# Fitting an antibody to a Lachnospiraceae phage-related protein

A small alanine near the end of a helix marks this site on the target, a phage-related protein from Lachnospiraceae. Glutamates line the same helix, and a strand runs alongside. The binder is an antibody Fv, with its heavy and light chains each numbered sequentially. All structures and binding changes here are computed, not measured.

Target: MDSLQNVLESAGLPAQRGVYTGKKKPAAYYTFLRIMKNAAVNADDKRQGSREMYRVTLFSKADFEEQLEKTLEILEAAGYYINSVDTEEFETETGYWYVPITIEILKE

Starting design: VH: EVQLVESGGGVVQPGGSLRLSCVASGFTSSISIINWVRQAPGKGLEWVAFVLLGSPFTYYAESVRGRFTISRDDSKNTVFLQMDSLRPEDTAIYYCAKQESQILRGRRRITLKHWGQGTLVTVSS VL: QSALTQPASVSGSPGQSITISCTGTSSDVGELRQVSWYRQHPGEAPKAIIFDVSYRPSGISNRFSGSKFGNTASLTISGLQAEDEADYYCAAYVNPQILLFGGGTKVTVL

Structure prediction before any mutation:
């Protein structure tokens, strides 16, 4: 399975775990972090693998709608469920729009 | 506006091969999810394969895995379905269908909204 | 591949309401995600009539409605008309890459 960083970068933007630490931020980029990892157990108590949840945030100085759709399609194609897409916000200090996305994957 | 046209169907003997194509037009995204769905005569719909244009992601139904292969020409918005080792049970109309989505109140909602008219594949002696 | 279970046929008289069920099993399918419904008239490609359980695409009559309770989705056709005679398929995602169809229901208008 490709790492989440590699999956996000296949959408054409740089991705960095946690926060973006470079001195010059790109015009658009992702951050991501794992927000939960639990064992996946069905009703008969047999272990089916693990469930992981991630927060992915798309940052963009320009209109983001096309890139957002690409992001969601690539995540789904890589096996991630899209749990939610939060309302976009504009961060006036930096001039970026950002869109938080919560995703989930079931790993065996 | 969005149009999908399948072609390449025909009659082939068991063990033979065919290559179907699906030409998509009328949408602005450089990336799109296309599905192949087939329907045997007098039977129901069966999902066959998934492809994300502009990426390497492809998936196949178990009934066709190892025998069918998707390829693509992204410059022409064309998906190909290479069908090898064909069996009589592969006889069907093959549709390509495009996923559409929208985000409302934080939920991604999807459907196969656009379908081609299908191309008939007959596998018989 | 696991199937969604639909009745083979449902019939009704003009003006009546009918309901078609679509049931997944938790052991085979897991949670039904985004159930959709497709209508297919003879000789035609399928047409989406409901998506994400209860939403209608533009141009679909409000006589079509959808719901979900537990692991069963339902399509209801009210005010049944002759043009509603068709095959109807439910579909759902089992995981993000795989779309599963039900076996289909033939609707007959008496």
């Amino acid at each position: 399975m490709d790492s989440l960083q590699n999956v996000l970068e296949s959408a054409g933007l740089p991705a960095q775990r946690g926060v973006y630490t470079g001195k010059k931020k790109p015009a658009a980029y992702y951050t991501f972090l794992r927000i939960m990892k639990n064992a996946a157990v069905n009703a008969d108590d047999k272990r089916q693998g693990s469930r992981e949840m991630y927060r992915v945030t798309l940052f963009s100085k320009a209109d983001f709608e096309e890139q957002l759709e690409k992001t969601l399609e690539i995540l789904e194609a890589a096996g991630y469920y899209i749990n939610s897409v939060d309302t976009e916000e504009f961060e006036t200090e930096t001039g970026y729009w950002y869109v938080p996305i919560t995703i989930e994957i079931l790993k065996e | 506006e969005v149009q999908l046209v399948e072609s390449g169907g025909g009659v082939v003997q068991p063990g033979g091969s065919l290559r179907l194509s699906c030409v998509a037009s009328g949408f602005t995204s450089s990336i799109s999810i296309i599905n192949w769905v087939r329907q045997a005569p007098g039977k129901g719909l069966e999902w066959v394969a998934f492809v994300l244009l502009g990426s390497p992601f492809t998936y196949y139904a178990e009934s066709v895995r190892g025998r069918f292969t998707i390829s693509r020409d992204d410059s022409k918005n064309t998906v190909f379905l290479q069908m090898d080792s064909l069996r009589p049970e592969d006889t069907a109309i093959y549709y390509c269908a495009k996923q559409e989505s929208q985000i409302l109140r934080g939920r991604r909602r999807i459907t196969l909204k656009h379908w081609g008219q299908g191309t008939l594949v007959t596998v018989s002696s | 591949q696991s199937a969604l279970t639909q009745p083979a046929s449902v019939s009704g008289s003009p003006g009546q309401s009918i309901t078609i069920s679509c049931t997944g099993t938790s052991s085979d399918v897991g949670e039904l995600r985004q159930v959709s419904w497709y209508r297919q008239h003879p000789g035609e490609a399928p047409k989406a009539i409901i998506f994400d359980v209860s939403y209608r695409p533009s141009g679909i009559s409000n006589r079509f409605s959808g719901s979900k309770f537990g692991n069963t989705a339902s399509l209801t056709i009210s005010g049944l008309q002759a043009e509603d005679e068709a095959d109807y398929y439910c579909a759902a995602y089992v995981n993000p890459q795989i779309l599963l169809f039900g076996g289909g229901t033939k609707v007959t208008v008496l």

## 1. Heavy F50L/F57L and light Q97E

Both heavy phenylalanines rest on target Ala77, and Phe57 also covers target Ala78. Light Gln97 touches target Ala77 and Gly79, hydrogen-bonding to the alanine's backbone. Do these substitutions bring about stronger binding than the start?

Prediction: No, binding weakens greatly. No reliable pose emerges. Smaller side chains and an acid facing the backbone may both hurt, but their effects cannot be separated.

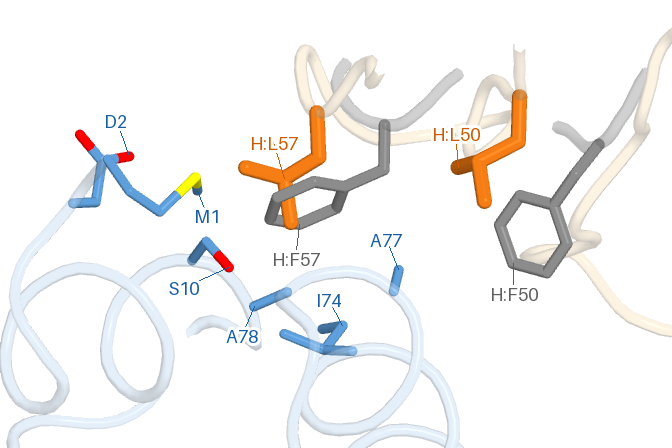
Heavy F50L/F57L near target Ala77 and Ala78, with old side chains gray, new ones orange and target residues blue. The close-ups each come from a single predicted structure, whose polar contacts are dashed; only those that persist from model to model count as bonds in the text.

## 2. Heavy R108Y/I110K and light Q97R

Heavy Arg108 forms salt bridges with target Glu69 and Glu76 and lies against Leu72 and Ile82. Heavy Ile110 has no lasting contact, and light Gln97 bonds to target Ala77. Does the binder bind better with these substitutions?

Prediction: Yes, better, making this the running best. Heavy Tyr108 keeps the packing and hydrogen-bonds to target Glu76, while heavy Lys110 takes over that salt bridge. Together they may outweigh the lost bonds to target Glu69 and the backbone bond that light Arg97 lacks.

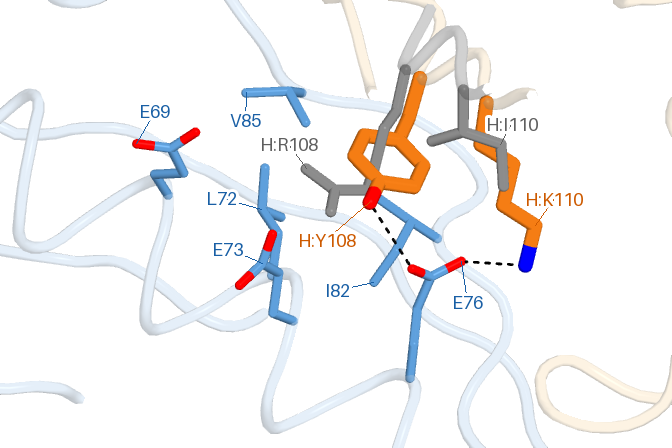
Heavy R108Y/I110K beside target Leu72, Glu76 and Ile82.

## 3. Heavy I31N and light N95I/P96D

Heavy Ile31 contacts target Lys70 and Ile74. Light Asn95 grazes target Tyr81, and light Pro96 nestles against target Glu76, Gly79, Tyr80 and Tyr81. How does this variant look for binding?

Prediction: Poor; binding deteriorates. The pose shifts, with light Ile95 meeting target Glu104 through Leu106, while heavy Asn31 and light Asp96 make only glancing contact. The polar replacements probably loosen two packing points.

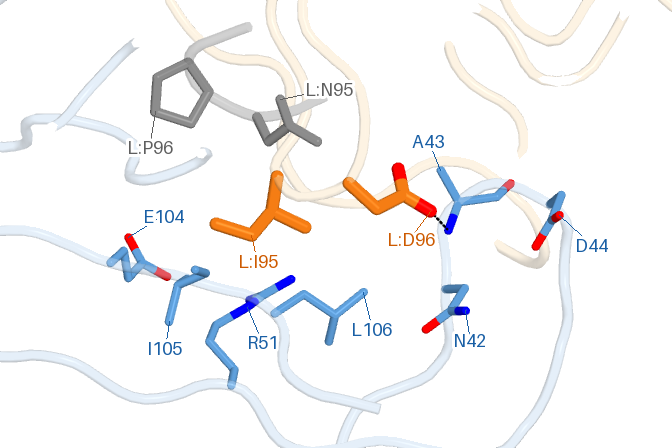
Light N95I/P96D near target Glu104, Ile105 and Leu106, with the old binder laid onto the new pose.

## 4. Light R97Q

Light Arg97 lies against target Ala77 and Gly79. Does restoring glutamine bring about stronger binding than that of the running best?

Prediction: Yes, stronger binding results, and the substitution is kept. The hydrogen bond to the target Ala77 backbone returns, suggesting that a neutral amide suits this helix end. The gain in variant 2 therefore likely comes from its heavy-chain pair.

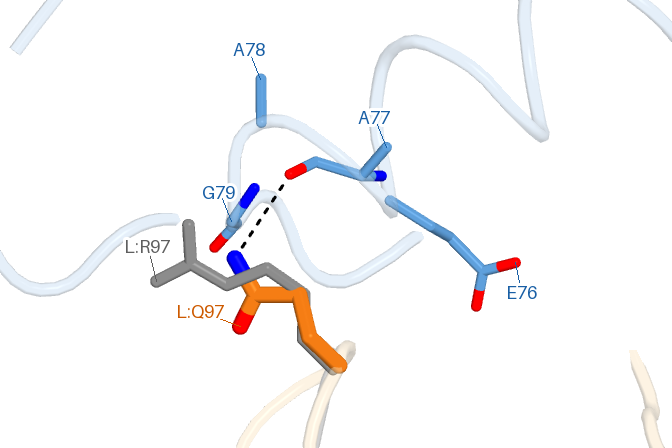
Light R97Q beside target Ala77 and Gly79.

## 5. Heavy F50I/Y108S and light V94S

Heavy Phe50 touches target Ala77, and heavy Tyr108 spans target Leu72, Glu76 and Ile82. The backbone of light Val94 bonds to target Tyr81. Does the binder bind better with smaller residues here?

Prediction: No, far worse. The binder cannot be placed with confidence. Losing two aromatic rings plausibly removes too much packing surface, though no single substitution can be blamed.

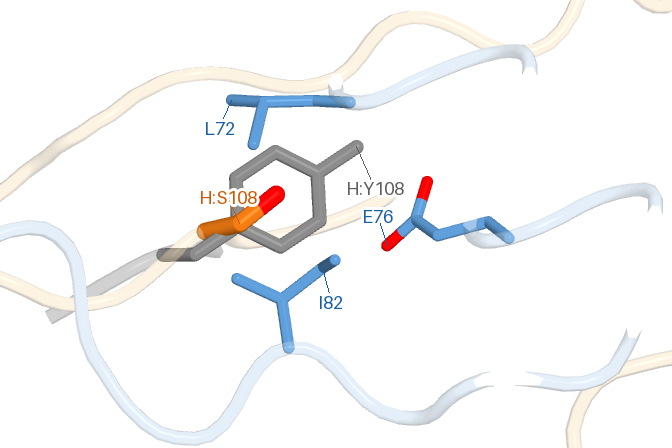
Heavy Y108S with target Leu72, Glu76 and Ile82.

## 6. Heavy L52F

Heavy Leu52 sits among target Glu73, Ile74 and Ala77. How does phenylalanine look for binding?

Prediction: Very poor; binding deteriorates sharply. The ring meets the same residues, heavy Tyr108 loses its bond to target Glu76, and heavy Ile103 reaches target Leu68. Extra bulk may nudge the interface, but these contacts hardly explain so large a drop.

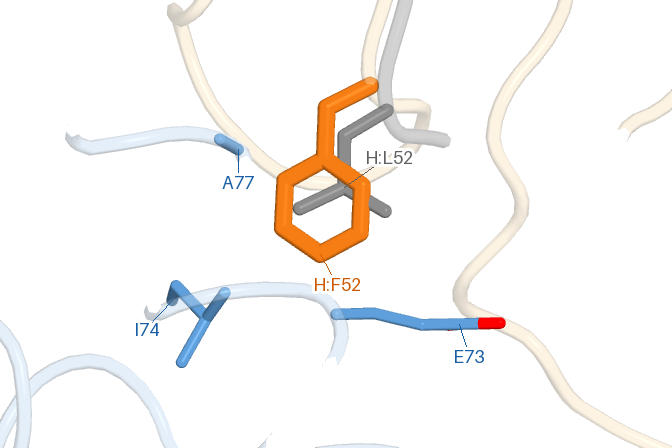
Heavy L52F against target Glu73, Ile74 and Ala77.

## 7. Light R33N

Light Arg33 rests on target Tyr81 and forms a salt bridge with Glu104, but also lies near target Arg51. Does asparagine bring about stronger binding than that of the running best?

Prediction: Yes, binding strengthens, and the substitution is carried forward. Light Asn33 only brushes target Tyr81, which light Leu32 now contacts. Relieving repulsion between the arginines may be worth more than the salt bridge.

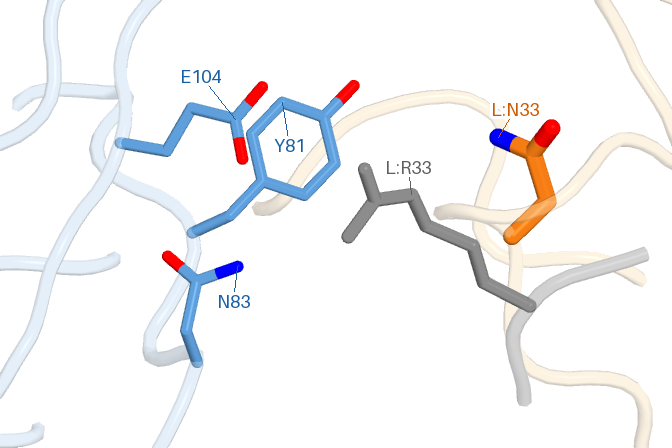
Light R33N near target Tyr81, Asn83 and Glu104.

## 8. Heavy Y108Q

Heavy Tyr108 covers target Leu72, Glu76 and Ile82 and hydrogen-bonds to the glutamate. Does the binder bind better with glutamine?

Prediction: No, much worse. Glutamine still reaches target Leu72 and Ile82 but lets go of Glu76. A broad, rigid ring probably fills the space between helix and strand better than a flexible amide.

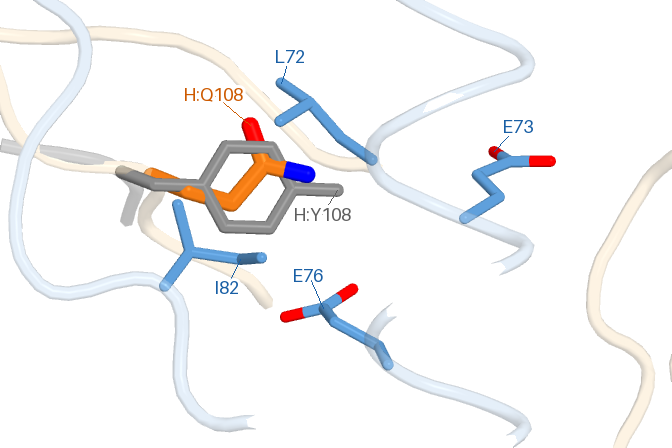
Heavy Y108Q beside target Leu72, Glu76 and Ile82.

## 9. Heavy I31V/S32T/Y59F

Heavy Ile31 contacts target Lys70 and Ile74, heavy Ser32 skims target Glu73, and heavy Tyr59 bonds to the target Ala77 backbone. How do these substitutions look for binding?

Prediction: Poor; binding deteriorates greatly. Heavy Val31 trades target Ile74 for Glu73, while heavy Thr32 and Phe59 make no stable contact. Heavy Ser30 gains a bond to target Glu66, but heavy Gln99 and Tyr108 lose theirs to target Glu76. Several small losses may add up.

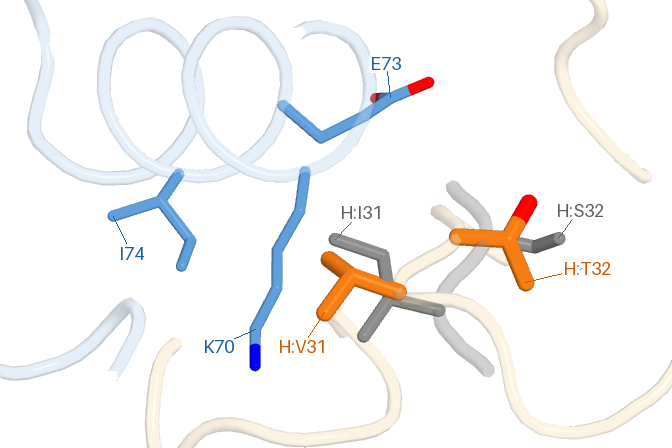
Heavy I31V/S32T near target Lys70, Glu73 and Ile74.

## 10. Heavy I33R/L52F and light L32T

Heavy Ile33 touches target Glu73, heavy Leu52 meets target Glu73, Ile74 and Ala77, and light Leu32 lies on target Tyr81 and Glu104. Does this variant bind more strongly than the running best?

Prediction: No, binding weakens greatly. Heavy Arg33 makes only faint contact, heavy Phe52 misses target Ile74, and light Thr32 disengages. Given variant 6, heavy L52F is the likeliest cause.

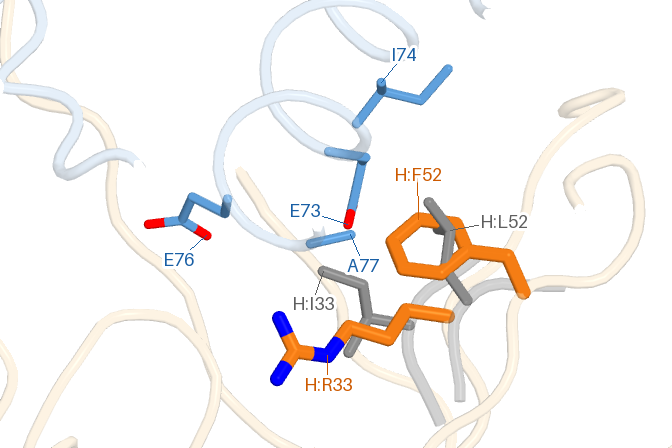
Heavy I33R/L52F with target Glu73, Ile74, Glu76 and Ala77.

## 11. Heavy I103M

Heavy Ile103 leans on Val85 in the target's strand. Does the binder bind better with methionine?

Prediction: No, far worse. Methionine still touches target Val85, but the backbone hydrogen bond between that valine and heavy Gly106 disappears, along with contacts to target Glu73 and Glu76 from heavy Ile33 and Gln99. Branched isoleucine may hold the loop in a shape that flexible methionine cannot.

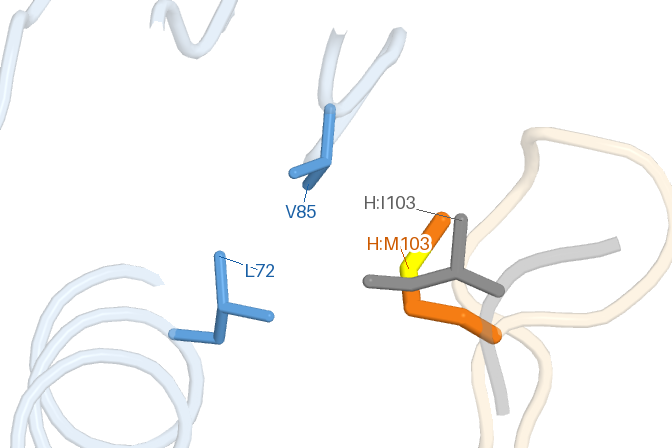
Heavy I103M beside target Leu72 and Val85.

## 12. Heavy I33R/F57Y and light I98V

Heavy Ile33 contacts target Glu73, heavy Phe57 covers target Ala77 and Ala78, and light Ile98 has no regular partner on the target. How does this combination look for binding?

Prediction: Promising: binding improves, and all three substitutions join the running best. Heavy Tyr57 keeps its packing and adds a hydrogen bond to target Asp2. Heavy Arg33 merely grazes the helix, and light Val98 stays clear. Heavy Ile31 and Ser55 gain helix contacts, while heavy Tyr59, Gln99 and Tyr108 lose hydrogen bonds. The new hydroxyl and added packing may compensate, but no substitution is tested alone.

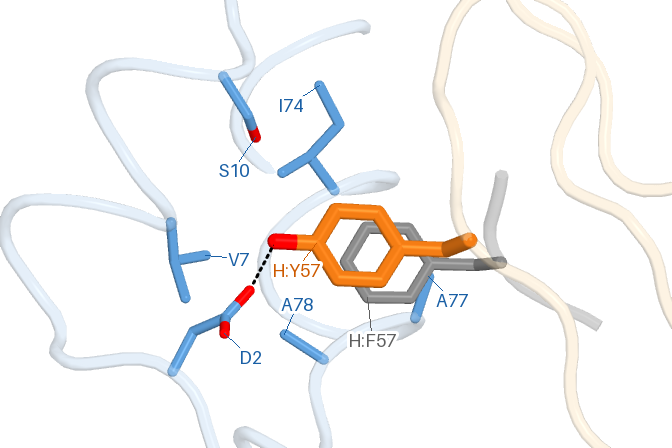
Heavy F57Y near target Asp2, Ala77 and Ala78.

## 13. Heavy L52K

Heavy Leu52 still fits against target Glu73, Ile74 and Ala77. Does lysine bring about stronger binding than that of the running best?

Prediction: No, binding weakens drastically, and no dependable pose is found. Despite the nearby glutamate, burying a charge here is probably costly. With variant 6, this suggests that both size and nonpolar character matter.

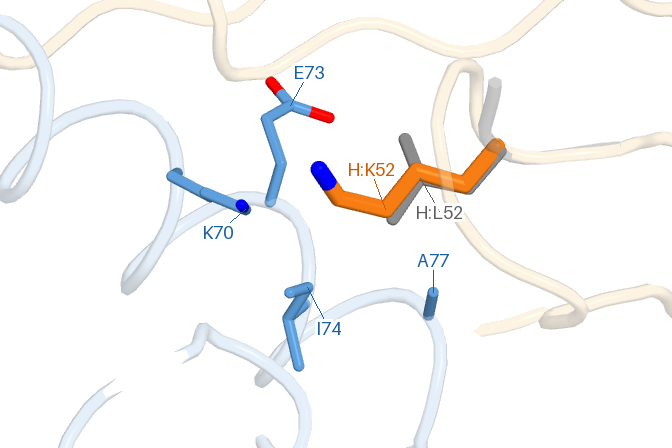
Heavy L52K laid onto the earlier design's pose, near target Glu73, Ile74 and Ala77.

## 14. Heavy I31V

Heavy Ile31 now touches target Glu69, Lys70, Glu73 and Ile74. Does the binder bind better with valine?

Prediction: No, about the same, so isoleucine stays. Valine retains target Lys70 and Glu73, which apparently suffices. This points toward the other substitutions in variant 9, although the background differs.

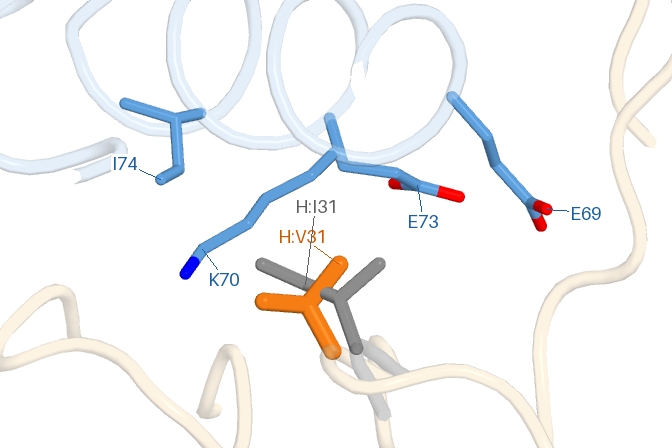
Heavy I31V with target Glu69, Lys70, Glu73 and Ile74.

## 15. Light V94P

Light Val94 now only skims target Tyr81. How does proline look for binding?

Prediction: Unremarkable, with binding essentially unchanged, so valine stays. The proline's backbone hydrogen-bonds to target Tyr81, while heavy Ile31 loses touch with target Glu69. These changes may be minor or may cancel.

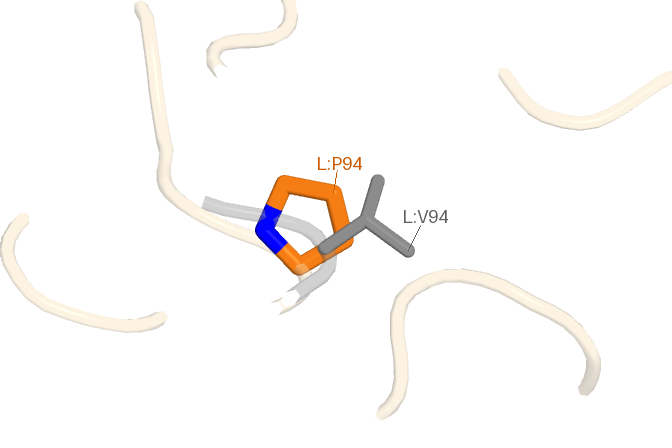
Light V94P, with no target residue close enough to draw.

## 16. Heavy I31V and light E31N/V94P

Heavy Ile31 lies along the target helix, light Glu31 has no persistent contact, and light Val94 brushes target Tyr81. Do these substitutions bring about stronger binding?

Prediction: No; binding roughly matches the running best, which is retained. Heavy Val31 keeps target Lys70 and Glu73, light Pro94 scarcely reaches target Tyr81, and light Asn31 remains unengaged. These positions seem tolerant of such changes.

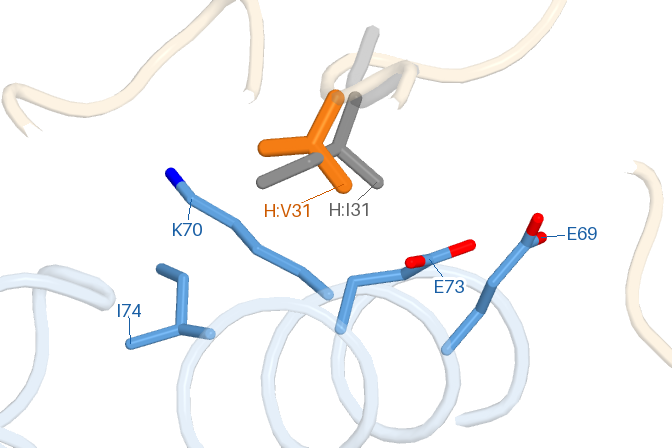
Heavy I31V near target Lys70 and Glu73.

## 17. Light P96I

Light Pro96 sits against target Glu76, Gly79, Tyr80 and Tyr81. Does the binder bind better with isoleucine?

Prediction: No, worse. Isoleucine misses target Tyr80, and heavy Tyr57 loses its bond to target Asp2, although the light Asn95 backbone gains one to target Tyr81. Proline's compact ring probably matches this turn better, consistent with variant 3.

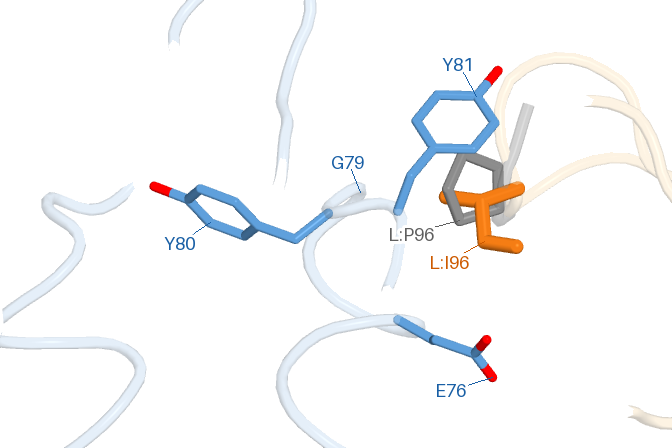
Light P96I beside target Glu76, Gly79, Tyr80 and Tyr81.

## What this target wants

The best design is variant 12, predicted to bind far better than the start, with a confidently modelled interface. It carries heavy I33R/F57Y/R108Y/I110K and light R33N/I98V.

Final design: VH: EVQLVESGGGVVQPGGSLRLSCVASGFTSSISRINWVRQAPGKGLEWVAFVLLGSPYTYYAESVRGRFTISRDDSKNTVFLQMDSLRPEDTAIYYCAKQESQILRGRYRKTLKHWGQGTLVTVSS VL: QSALTQPASVSGSPGQSITISCTGTSSDVGELNQVSWYRQHPGEAPKAIIFDVSYRPSGISNRFSGSKFGNTASLTISGLQAEDEADYYCAAYVNPQVLLFGGGTKVTVL

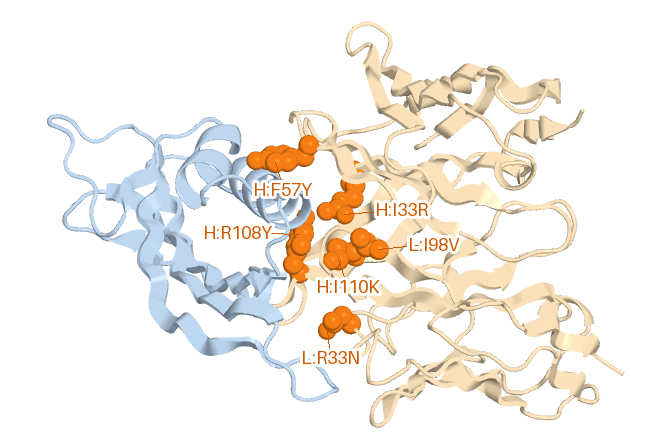
The final complex, with the target pale blue, the binder pale orange and side chains that differ from the start as orange spheres.

Around target Ala77, the predictions favor a snug nonpolar collar: aromatic rings at heavy 50 and 57, and leucine at heavy 52. Light Gln97 supplies an amide for the alanine's backbone, and light Pro96 fits the turn beyond it.

Between helix and strand, they favor heavy Tyr108 over target Leu72 and Ile82, paired with heavy Lys110 to meet the charge of target Glu76. In the final model, that tyrosine hydrogen-bonds to target Glu73. Branched heavy Ile103 and the backbone of heavy Gly106 hold target Val85.

They disfavor extra bulk or positive charge at heavy 52, smaller polar residues at heavy 108, methionine at heavy 103, replacing light Pro96, and arginine at light 33 or 97. Even a conservative substitution can be costly at the core, whereas valine at heavy 31 and proline at light 94 leave predicted binding about the same.